Biochemist: The target is a PadR family transcriptional regulator from Bacillota: MNSKYERQLKKGVLEILVLKLLDQQTMYGYQIIQTLKDYSNSMFLLKEGTLYPILYRLEDEGCLTSFWNHSDSKDVPKKFYKITEKGKQTLKELIDLWTVFSLEVSKILEDSKDE

The starting nanobody, numbered sequentially rather than by an antibody scheme, is: QVQLQESGGGLVAAGGSLRLSCAASGNTDDILVTGWYRQAPGKERELVASIYSLGDTYYADSVKGRFTISRDNAKNTVYLAMASLKPEDTAVYYCAALSDSDIPEGTTGTLTYPYWGQGTQVTVSS

Co-folded model of the target and the binder:
């Protein structure tokens, strides 16, 4: 279980990671959760209650579209999410922002007595 | 293990309404999705509606606008509110559930329901 501090730190990056995964492949919610778990060696163990609000917001903003796998069979219906061209542009902007942000945070966290 | 019990079936006149209930017991905390299926005599079982734990709902085209699936987490119960019923809706209605723990790790393919109720008869008279 993630600590309060760990959850707070992860919250800022989760949207970027979700967009990145969907840039690589159209996925449904469970698949996104499992892929994040696998890629991060279980650092990102999302529950659907955390993921779904992110997906709704990204879809509302036009960064994702969604569709149901139409099934009249006994299979469980799945809602897939696909990144849009706006989503790809947003992802690039978020990656650029994160790169600058993380660099500047690291500078502050390092104790540089030589400055 | 999850056990499912349907209730609320019966005889109703065309145009009428009925609400089915699917009560879950056992290891209910990690149920990912619950679905309603129906089977008319001589026909294949078909999906009616599904609800994911987060609230996403799916409806077959034949019931859109007439049926509503909903969930009461406090009672571990999923409901199917059926309105504007037609004789074609006559069937045995089954509840089915899939738990997160029943999905093999790394599985991204087809998902199926391991848990089913015994069914409840709905008969719509013309």
């Amino acid at each position: 279980m993630n600590s309060k501090y760990e959850r707070q730190l992860k919250k800022g990056v989760l949207e970027i990671l979700v967009l990145k995964l969907l840039d690589q492949q159209t996925m449904y919610g469970y698949q996104i959760i499992q892929t994040l778990k696998d890629y991060s060696n279980s650092m990102f163990l999302l529950k659907e209650g955390t993921l779904y609000p992110i997906l709704y917001r990204l879809e509302d903003e036009g960064c994702l579209t969604s569709f149901w796998n139409h099934s009249d069979s006994k299979d469980v219906p799945k809602k897939f999410y696909k990144i849009t061209e706006k989503g790809k542009q947003t992802l690039k902007e978020l990656i650029d922002l994160w790169t600058v942000f993380s660099l500047e945070v690291s500078k502050i966290l390092e104790d540089s007595k030589d400055e | 293990q999850v056990q499912l019990q349907e209730s609320g079936g019966g005889l109703v006149a065309a145009g009428g309404s009925l609400r089915l209930s699917c009560a879950a017991s056992g290891n209910t905390d990690d149920i990912l999705v619950t679905g309603w299926y129906r089977q008319a005599p001589g026909k294949e079982r078909e999906l009616v509606a599904s609800i994911y734990s987060l609230g996403d709902t799916y409806y077959a085209d034949s019931v859109k606008g007439r049926f509503t699936i909903s969930r009461d987490n406090a009672k571990n119960t999923v409901y199917l509110a059926m309105a504007s019923l037609k004789p074609e809706d006559t069937a045995v209605y089954y509840c089915a559930a899939l738990s997160d723990s029943d999905i093999p790790e790394g599985t991204t393919g087809t998902l199926t329901y391991p848990y089913w109720g015994q069914g409840t008869q709905v008969t719509v008279s013309s």

Structural biologist: All the structures and outcomes here are computed, and none is measured.

Biochemist: The first round swaps the binder's serine 50 to glycine. This CDR2 serine rests against target Pro77. Is that a downgrade?

Structural biologist: Yes, a predicted downgrade, with no reliable binding pose. Glycine may leave a gap beside the proline or make the binder's backbone too flexible.

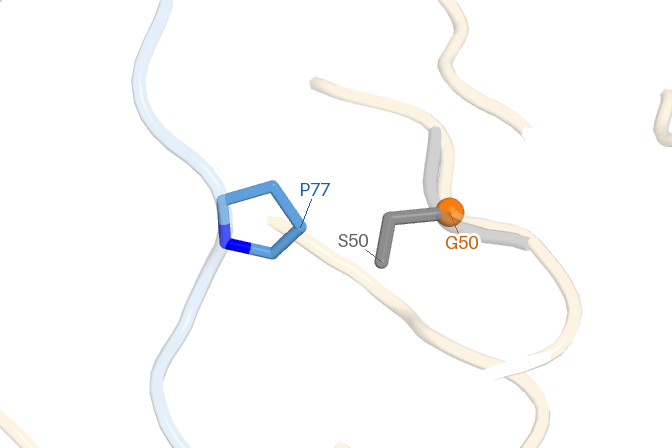
Serine 50 to glycine near target Pro77, with the old side chain gray, the new residue orange and the target blue. The close-ups each come from a single predicted structure, whose polar contacts are dashed; the text goes by what most predictions agree on, which may be fewer bonds.

Biochemist: Binder Asp56, in CDR2, hydrogen-bonds to target Tyr52 and Tyr56, packs against Tyr52 and Trp68, and forms a salt bridge with Lys79. Would aspartate 56 to leucine tighten or loosen the grip?

Structural biologist: Loosen it, the prediction says, and the complex cannot be placed with confidence. Losing those polar bonds may matter in this sequence, though that doesn't establish a general need for the charge.

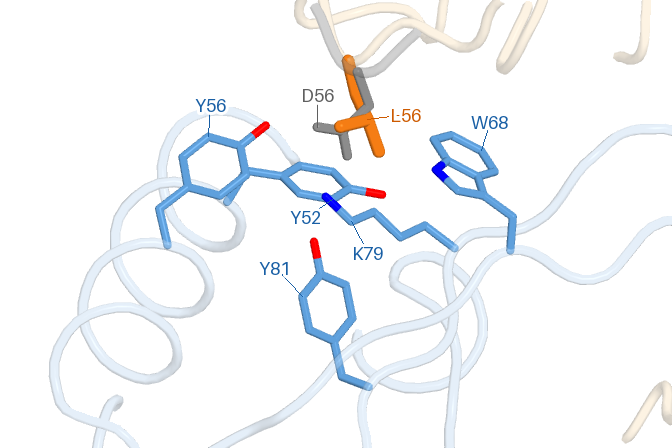
Aspartate 56 to leucine among target Tyr52, Tyr56, Trp68 and Lys79.

Biochemist: Take threonine 57 to alanine with threonine 107 to glycine. The first, in CDR2, grazes target Trp68; the second, in CDR3, brushes Tyr28 and Tyr30. Is complex formation favored or disfavored?

Structural biologist: Favored in the model, so this becomes the incumbent, our best so far. Ala57 still only grazes Trp68, but Gly107's backbone hydrogen-bonds to Tyr28. Binder Leu32 and Asp100 also gain contacts with target Tyr30. Glycine may let CDR3 settle closer, but neither swap can take the credit alone.

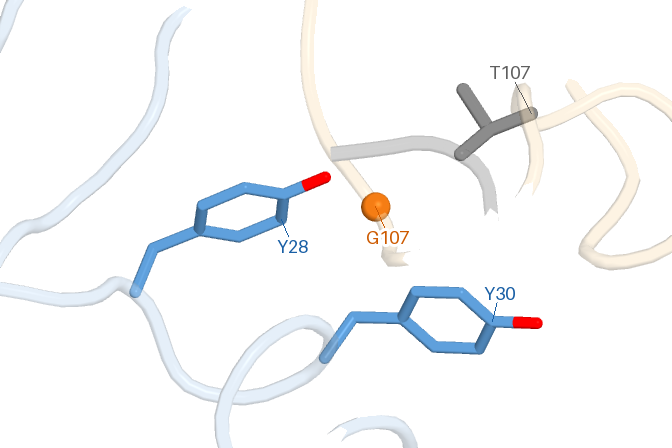
Threonine 107 to glycine beside target Tyr28 and Tyr30.

Biochemist: Binder Ser53, in CDR2, now makes only slight contact with target Glu48. Weaker or stronger with serine 53 to alanine?

Structural biologist: Neither, as predicted, so the incumbent stays. Alanine has no lasting contact with the target, which suggests the serine's hydroxyl contributes little.

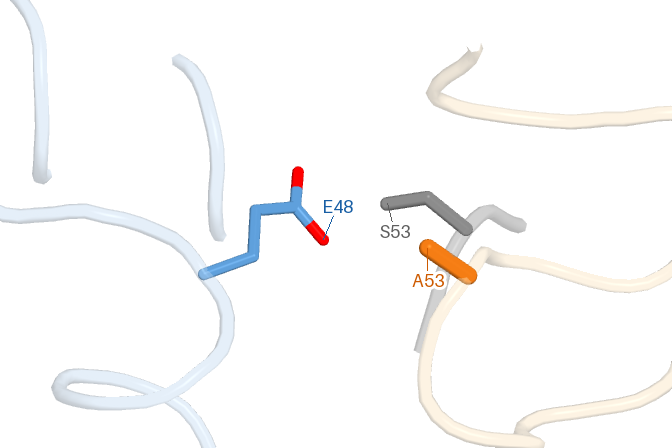
Serine 53 to alanine near target Glu48.

Biochemist: Binder Tyr52, in CDR2, lies against target Trp68 and Pro77 and hydrogen-bonds to the proline's backbone. Binder Tyr113, in CDR3, covers target Val76. Would tyrosine 52 to aspartate plus tyrosine 113 to glutamate make the binder better?

Structural biologist: Probably not; it looks far worse, and no dependable pose emerges. Carboxylates are costly to bury and likely poor substitutes for rings on these nonpolar surfaces, but I can't divide the blame between them.

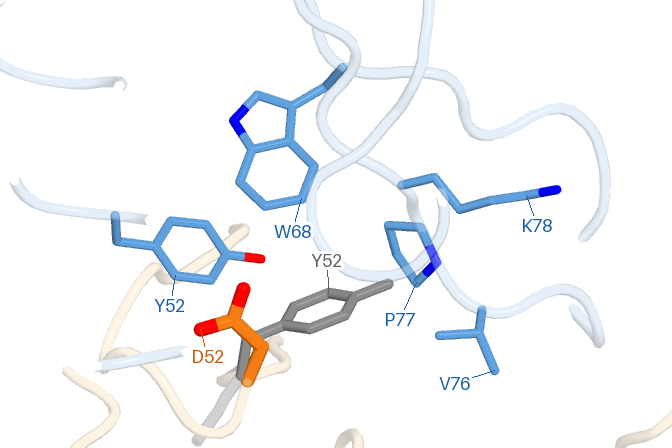
Tyrosine 52 to aspartate near target Trp68, Val76 and Pro77.

Biochemist: Aspartate 56 to leucine returns, now on the incumbent, where the aspartate hydrogen-bonds to target Tyr56, touches Trp68 and pairs with Lys79. A better or a worse binder?

Structural biologist: Neither; it is predicted to stay comparable, and we keep aspartate. Leucine packs against target Tyr52, Trp68 and Lys79, perhaps making up for the lost polar bonds. The same swap can evidently fare differently in another background, though the contacts don't show why.

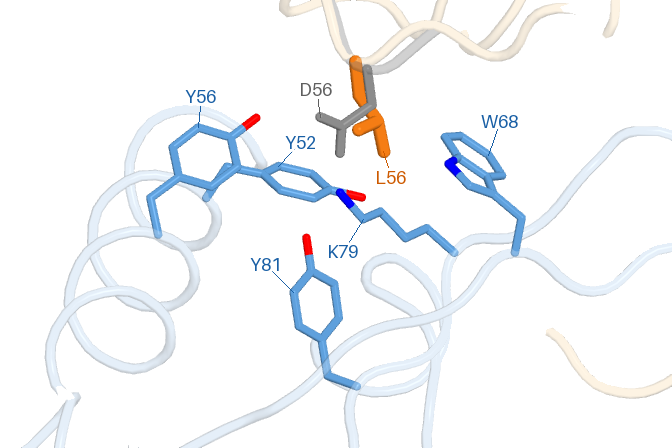
Aspartate 56 to leucine beside target Tyr52, Trp68 and Lys79.

Biochemist: This round combines aspartate 29 to serine, alanine 57 to threonine and glycine 107 to tyrosine. Binder Asp29, in CDR1, has no stable target contact, Ala57 skims Trp68, and Gly107 has its backbone bond to Tyr28. Is this a downgrade from the incumbent?

Structural biologist: Yes, a predicted downgrade. Positions 29 and 57 behave as before, but Tyr107 loses the bond and scarcely reaches Tyr28, while binder framework residue Leu47 leaves target His70. A bulky ring may hold CDR3 away, although these swaps aren't separated.

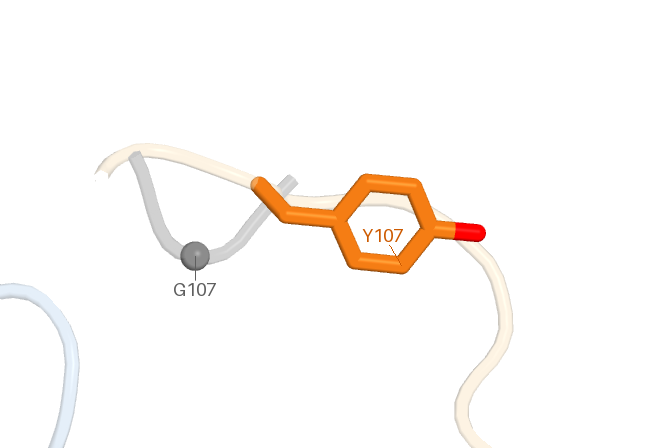
Close-up of glycine 107 to tyrosine.

Biochemist: Would aspartate 56 to glutamate tighten or loosen the grip? The aspartate still engages target Tyr56, Trp68 and Lys79.

Structural biologist: Likely neither, by the prediction, so the incumbent stands. Glutamate packs against target Tyr52, Trp68 and Lys79 and hydrogen-bonds to Tyr81, but lacks the salt bridge and the Tyr56 bond. The longer side chain seems to trade one set of contacts for an equivalent one.

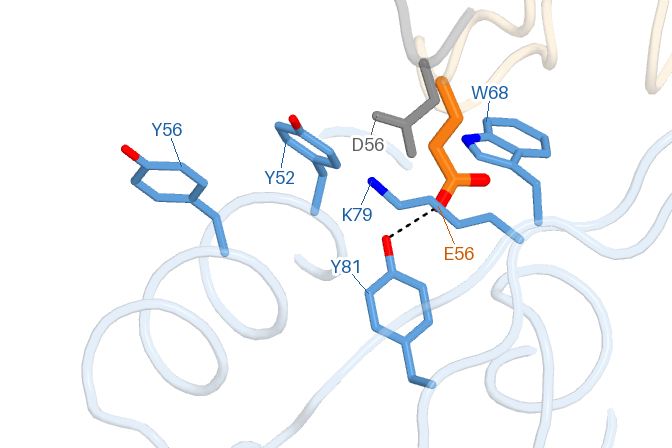
Aspartate 56 to glutamate among target Tyr52, Trp68, Lys79 and Tyr81.

Biochemist: Binder Tyr58, in CDR2, packs against target Trp68, His70 and Pro77, and hydrogen-bonds to the histidine. Does tyrosine 58 to threonine favor or disfavor complex formation?

Structural biologist: Neither; modelled formation is about the same, and tyrosine stays. Threonine keeps Trp68 and Pro77 but loses His70. Binder Arg45 and Leu98 pick up target Lys74 and Val76, respectively, which may compensate.

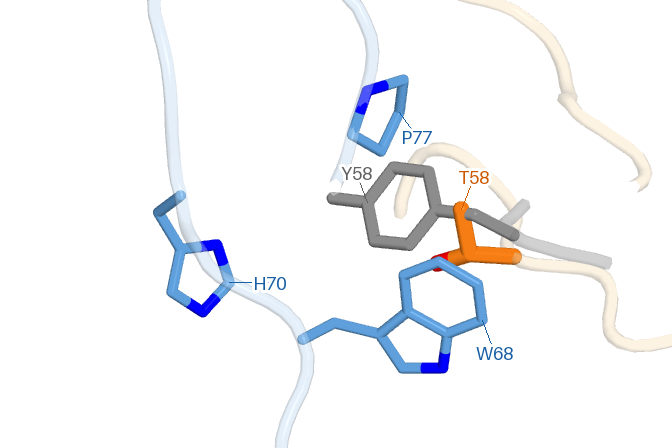
Tyrosine 58 to threonine beside target Trp68, His70 and Pro77.

Biochemist: Weaker or stronger with tyrosine 113 to asparagine, at the binder ring that covers target Val76?

Structural biologist: Much weaker, as computed, without a trustworthy pose. This swap comes alone, so it singles out position 113. A small polar amide probably cannot shield the valine or support CDR3 as the ring does.

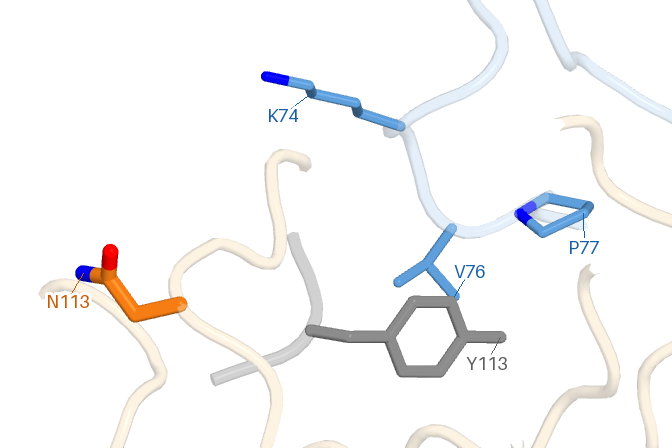
Tyrosine 113 to asparagine near target Lys74, Val76 and Pro77.

Biochemist: Would serine 53 to arginine make the binder better? That serine still just brushes target Glu48.

Structural biologist: Probably yes; it is predicted to improve and becomes the incumbent. Arginine forms a salt bridge with Glu48, on a target helix. Its reach and positive charge plausibly supply what serine and alanine lack, even though binder Leu32 and Asp100 lose contacts with target Tyr30.

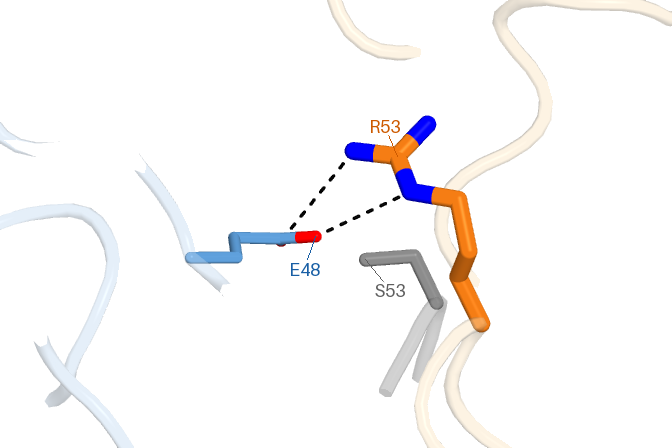
Serine 53 to arginine beside target Glu48.

Biochemist: Binder Leu111, in CDR3, nestles against target Tyr28, Val76 and Lys78, with a backbone-to-backbone hydrogen bond to Val76. Does leucine 111 to glutamate give a better or a worse binder?

Structural biologist: A worse one in the prediction. Glutamate keeps the backbone bond and gains a salt bridge with Lys78, but the packing disappears. The ion pair apparently doesn't repay the lost nonpolar contact.

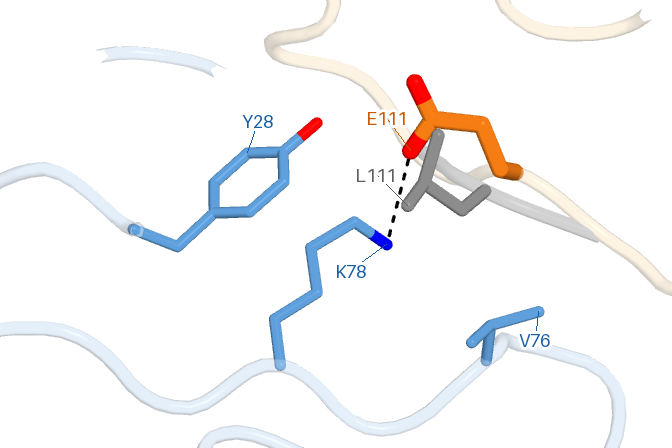
Leucine 111 to glutamate among target Tyr28, Val76 and Lys78.

Biochemist: In CDR3, take leucine 98 to tyrosine, glycine 107 to serine and tyrosine 113 to leucine. Leu98 grazes target Val76, Gly107 bonds to Tyr28, and Tyr113 rests on Val76. Should we call that a downgrade?

Structural biologist: Yes, a large predicted downgrade, leaving the pose uncertain. Losing Tyr113 is a suspect, given the asparagine result, but crowding at 98 or reduced backbone freedom at 107 could contribute.

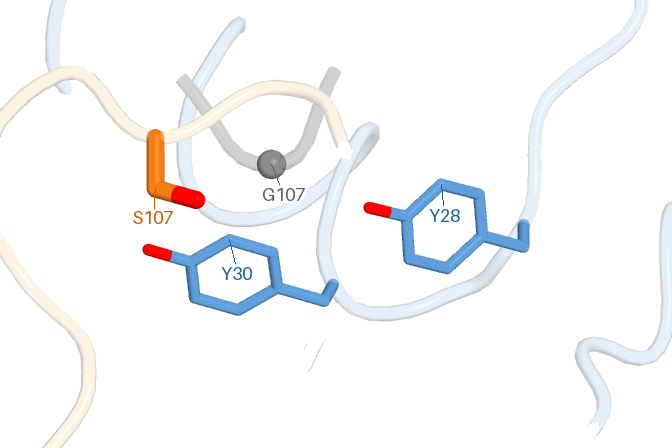
Glycine 107 to serine near target Tyr28 and Tyr30.

Biochemist: Binder Leu54, in CDR2, leans on target Glu48 and Tyr52. Would leucine 54 to glutamine tighten or loosen the grip?

Structural biologist: It is expected to tighten it, giving a new incumbent. Glutamine both packs against target Tyr52 and hydrogen-bonds to it, while binder Arg53 adds packing against Glu48. An amide probably suits this partly polar helical surface better than a purely hydrophobic group.

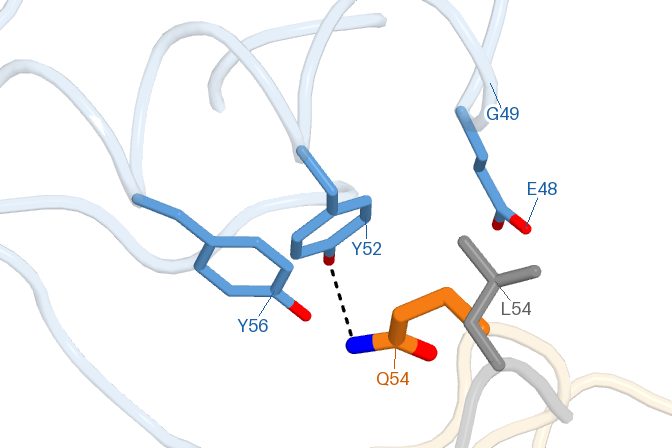
Leucine 54 to glutamine near target Glu48, Tyr52 and Tyr56.

Biochemist: Consider tyrosine 52 to tryptophan, aspartate 100 to glutamate and isoleucine 103 to methionine. Binder Tyr52 contacts target Trp68 and Pro77, including the proline's backbone. In CDR3, Asp100 skims target Tyr30 and Ile103 packs against it. Is complex formation favored or disfavored?

Structural biologist: Favored, according to the model, and all three swaps enter the incumbent. Trp52 spans target Tyr28, Trp68 and Lys78 and keeps the hydrogen bond to Pro77's backbone. Glu100 and Met103 both pack against Tyr30. Binder Leu111 gains a backbone bond to target Asp75 but leaves Tyr28, and binder Ser50 and Arg53 lose some packing. The larger ring and longer chains may fill the interface better, though no swap is isolated.

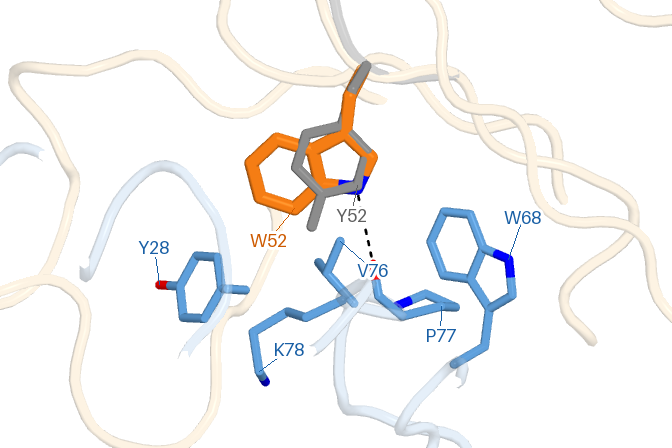
Tyrosine 52 to tryptophan among target Tyr28, Trp68, Pro77 and Lys78.

Biochemist: Binder Arg53 has its salt bridge to target Glu48. Weaker or stronger with arginine 53 to histidine?

Structural biologist: Neither, as modelled, so arginine stays. Histidine hydrogen-bonds to Glu48 and packs against it. A donor that reaches the glutamate well may be enough, even without a full charge.

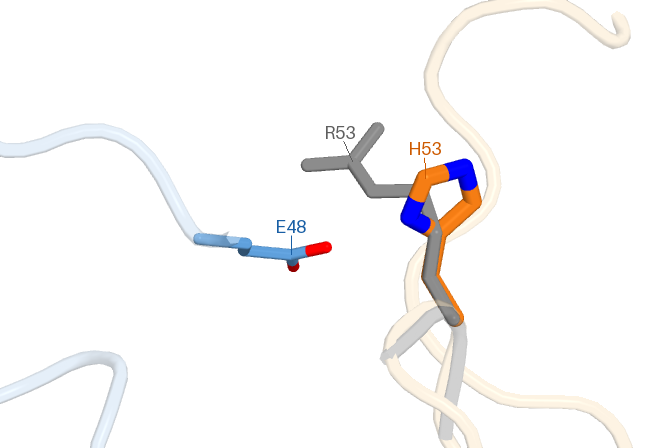
Arginine 53 to histidine beside target Glu48.

Biochemist: Which design comes out best overall?

Structural biologist: The incumbent carrying Trp52, Arg53, Gln54, Ala57, Glu100, Met103 and Gly107. It is predicted to be far better than the start, with a confidently modelled interface. Its sequence is: QVQLQESGGGLVAAGGSLRLSCAASGNTDDILVTGWYRQAPGKERELVASIWRQGDAYYADSVKGRFTISRDNAKNTVYLAMASLKPEDTAVYYCAALSESDMPEGGTGTLTYPYWGQGTQVTVSS

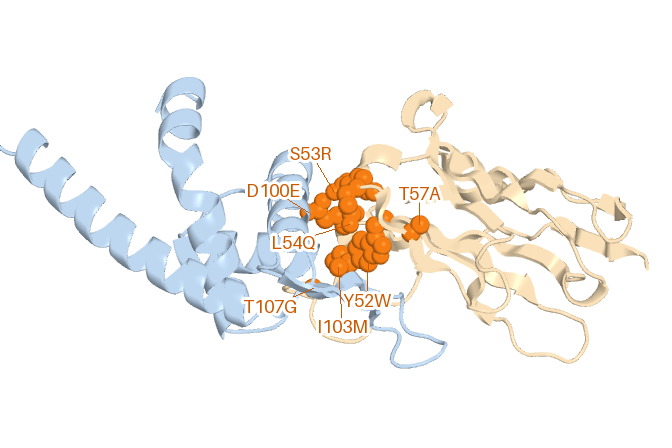
The final complex, with the target pale blue, the binder pale orange and side chains that differ from the start as orange spheres.

Biochemist: What does this target want from a binder?

Structural biologist: The predictions favor nonpolar cover around the target's Val76 and Pro77 loop, with binder Tyr113 and Leu111 on the valine and a large aromatic at binder 52 beside target Trp68. On the target's helices, they favor a far-reaching donor such as arginine or histidine at binder 53 for Glu48, and glutamine at 54 for target Tyr52. Gly107 by target Tyr28, and Glu100 and Met103 on Tyr30, belong to the best design, though each arrives with other swaps.

Binder 58 accepts threonine, and 56 accepts glutamate or, depending on background, leucine. The predictions argue against glycine at 50, replacing the ring at 113 with a small polar group, and trading the packing at 111 for a charge. Less certainly, they also disfavor an acid at 52 and a side chain at 107.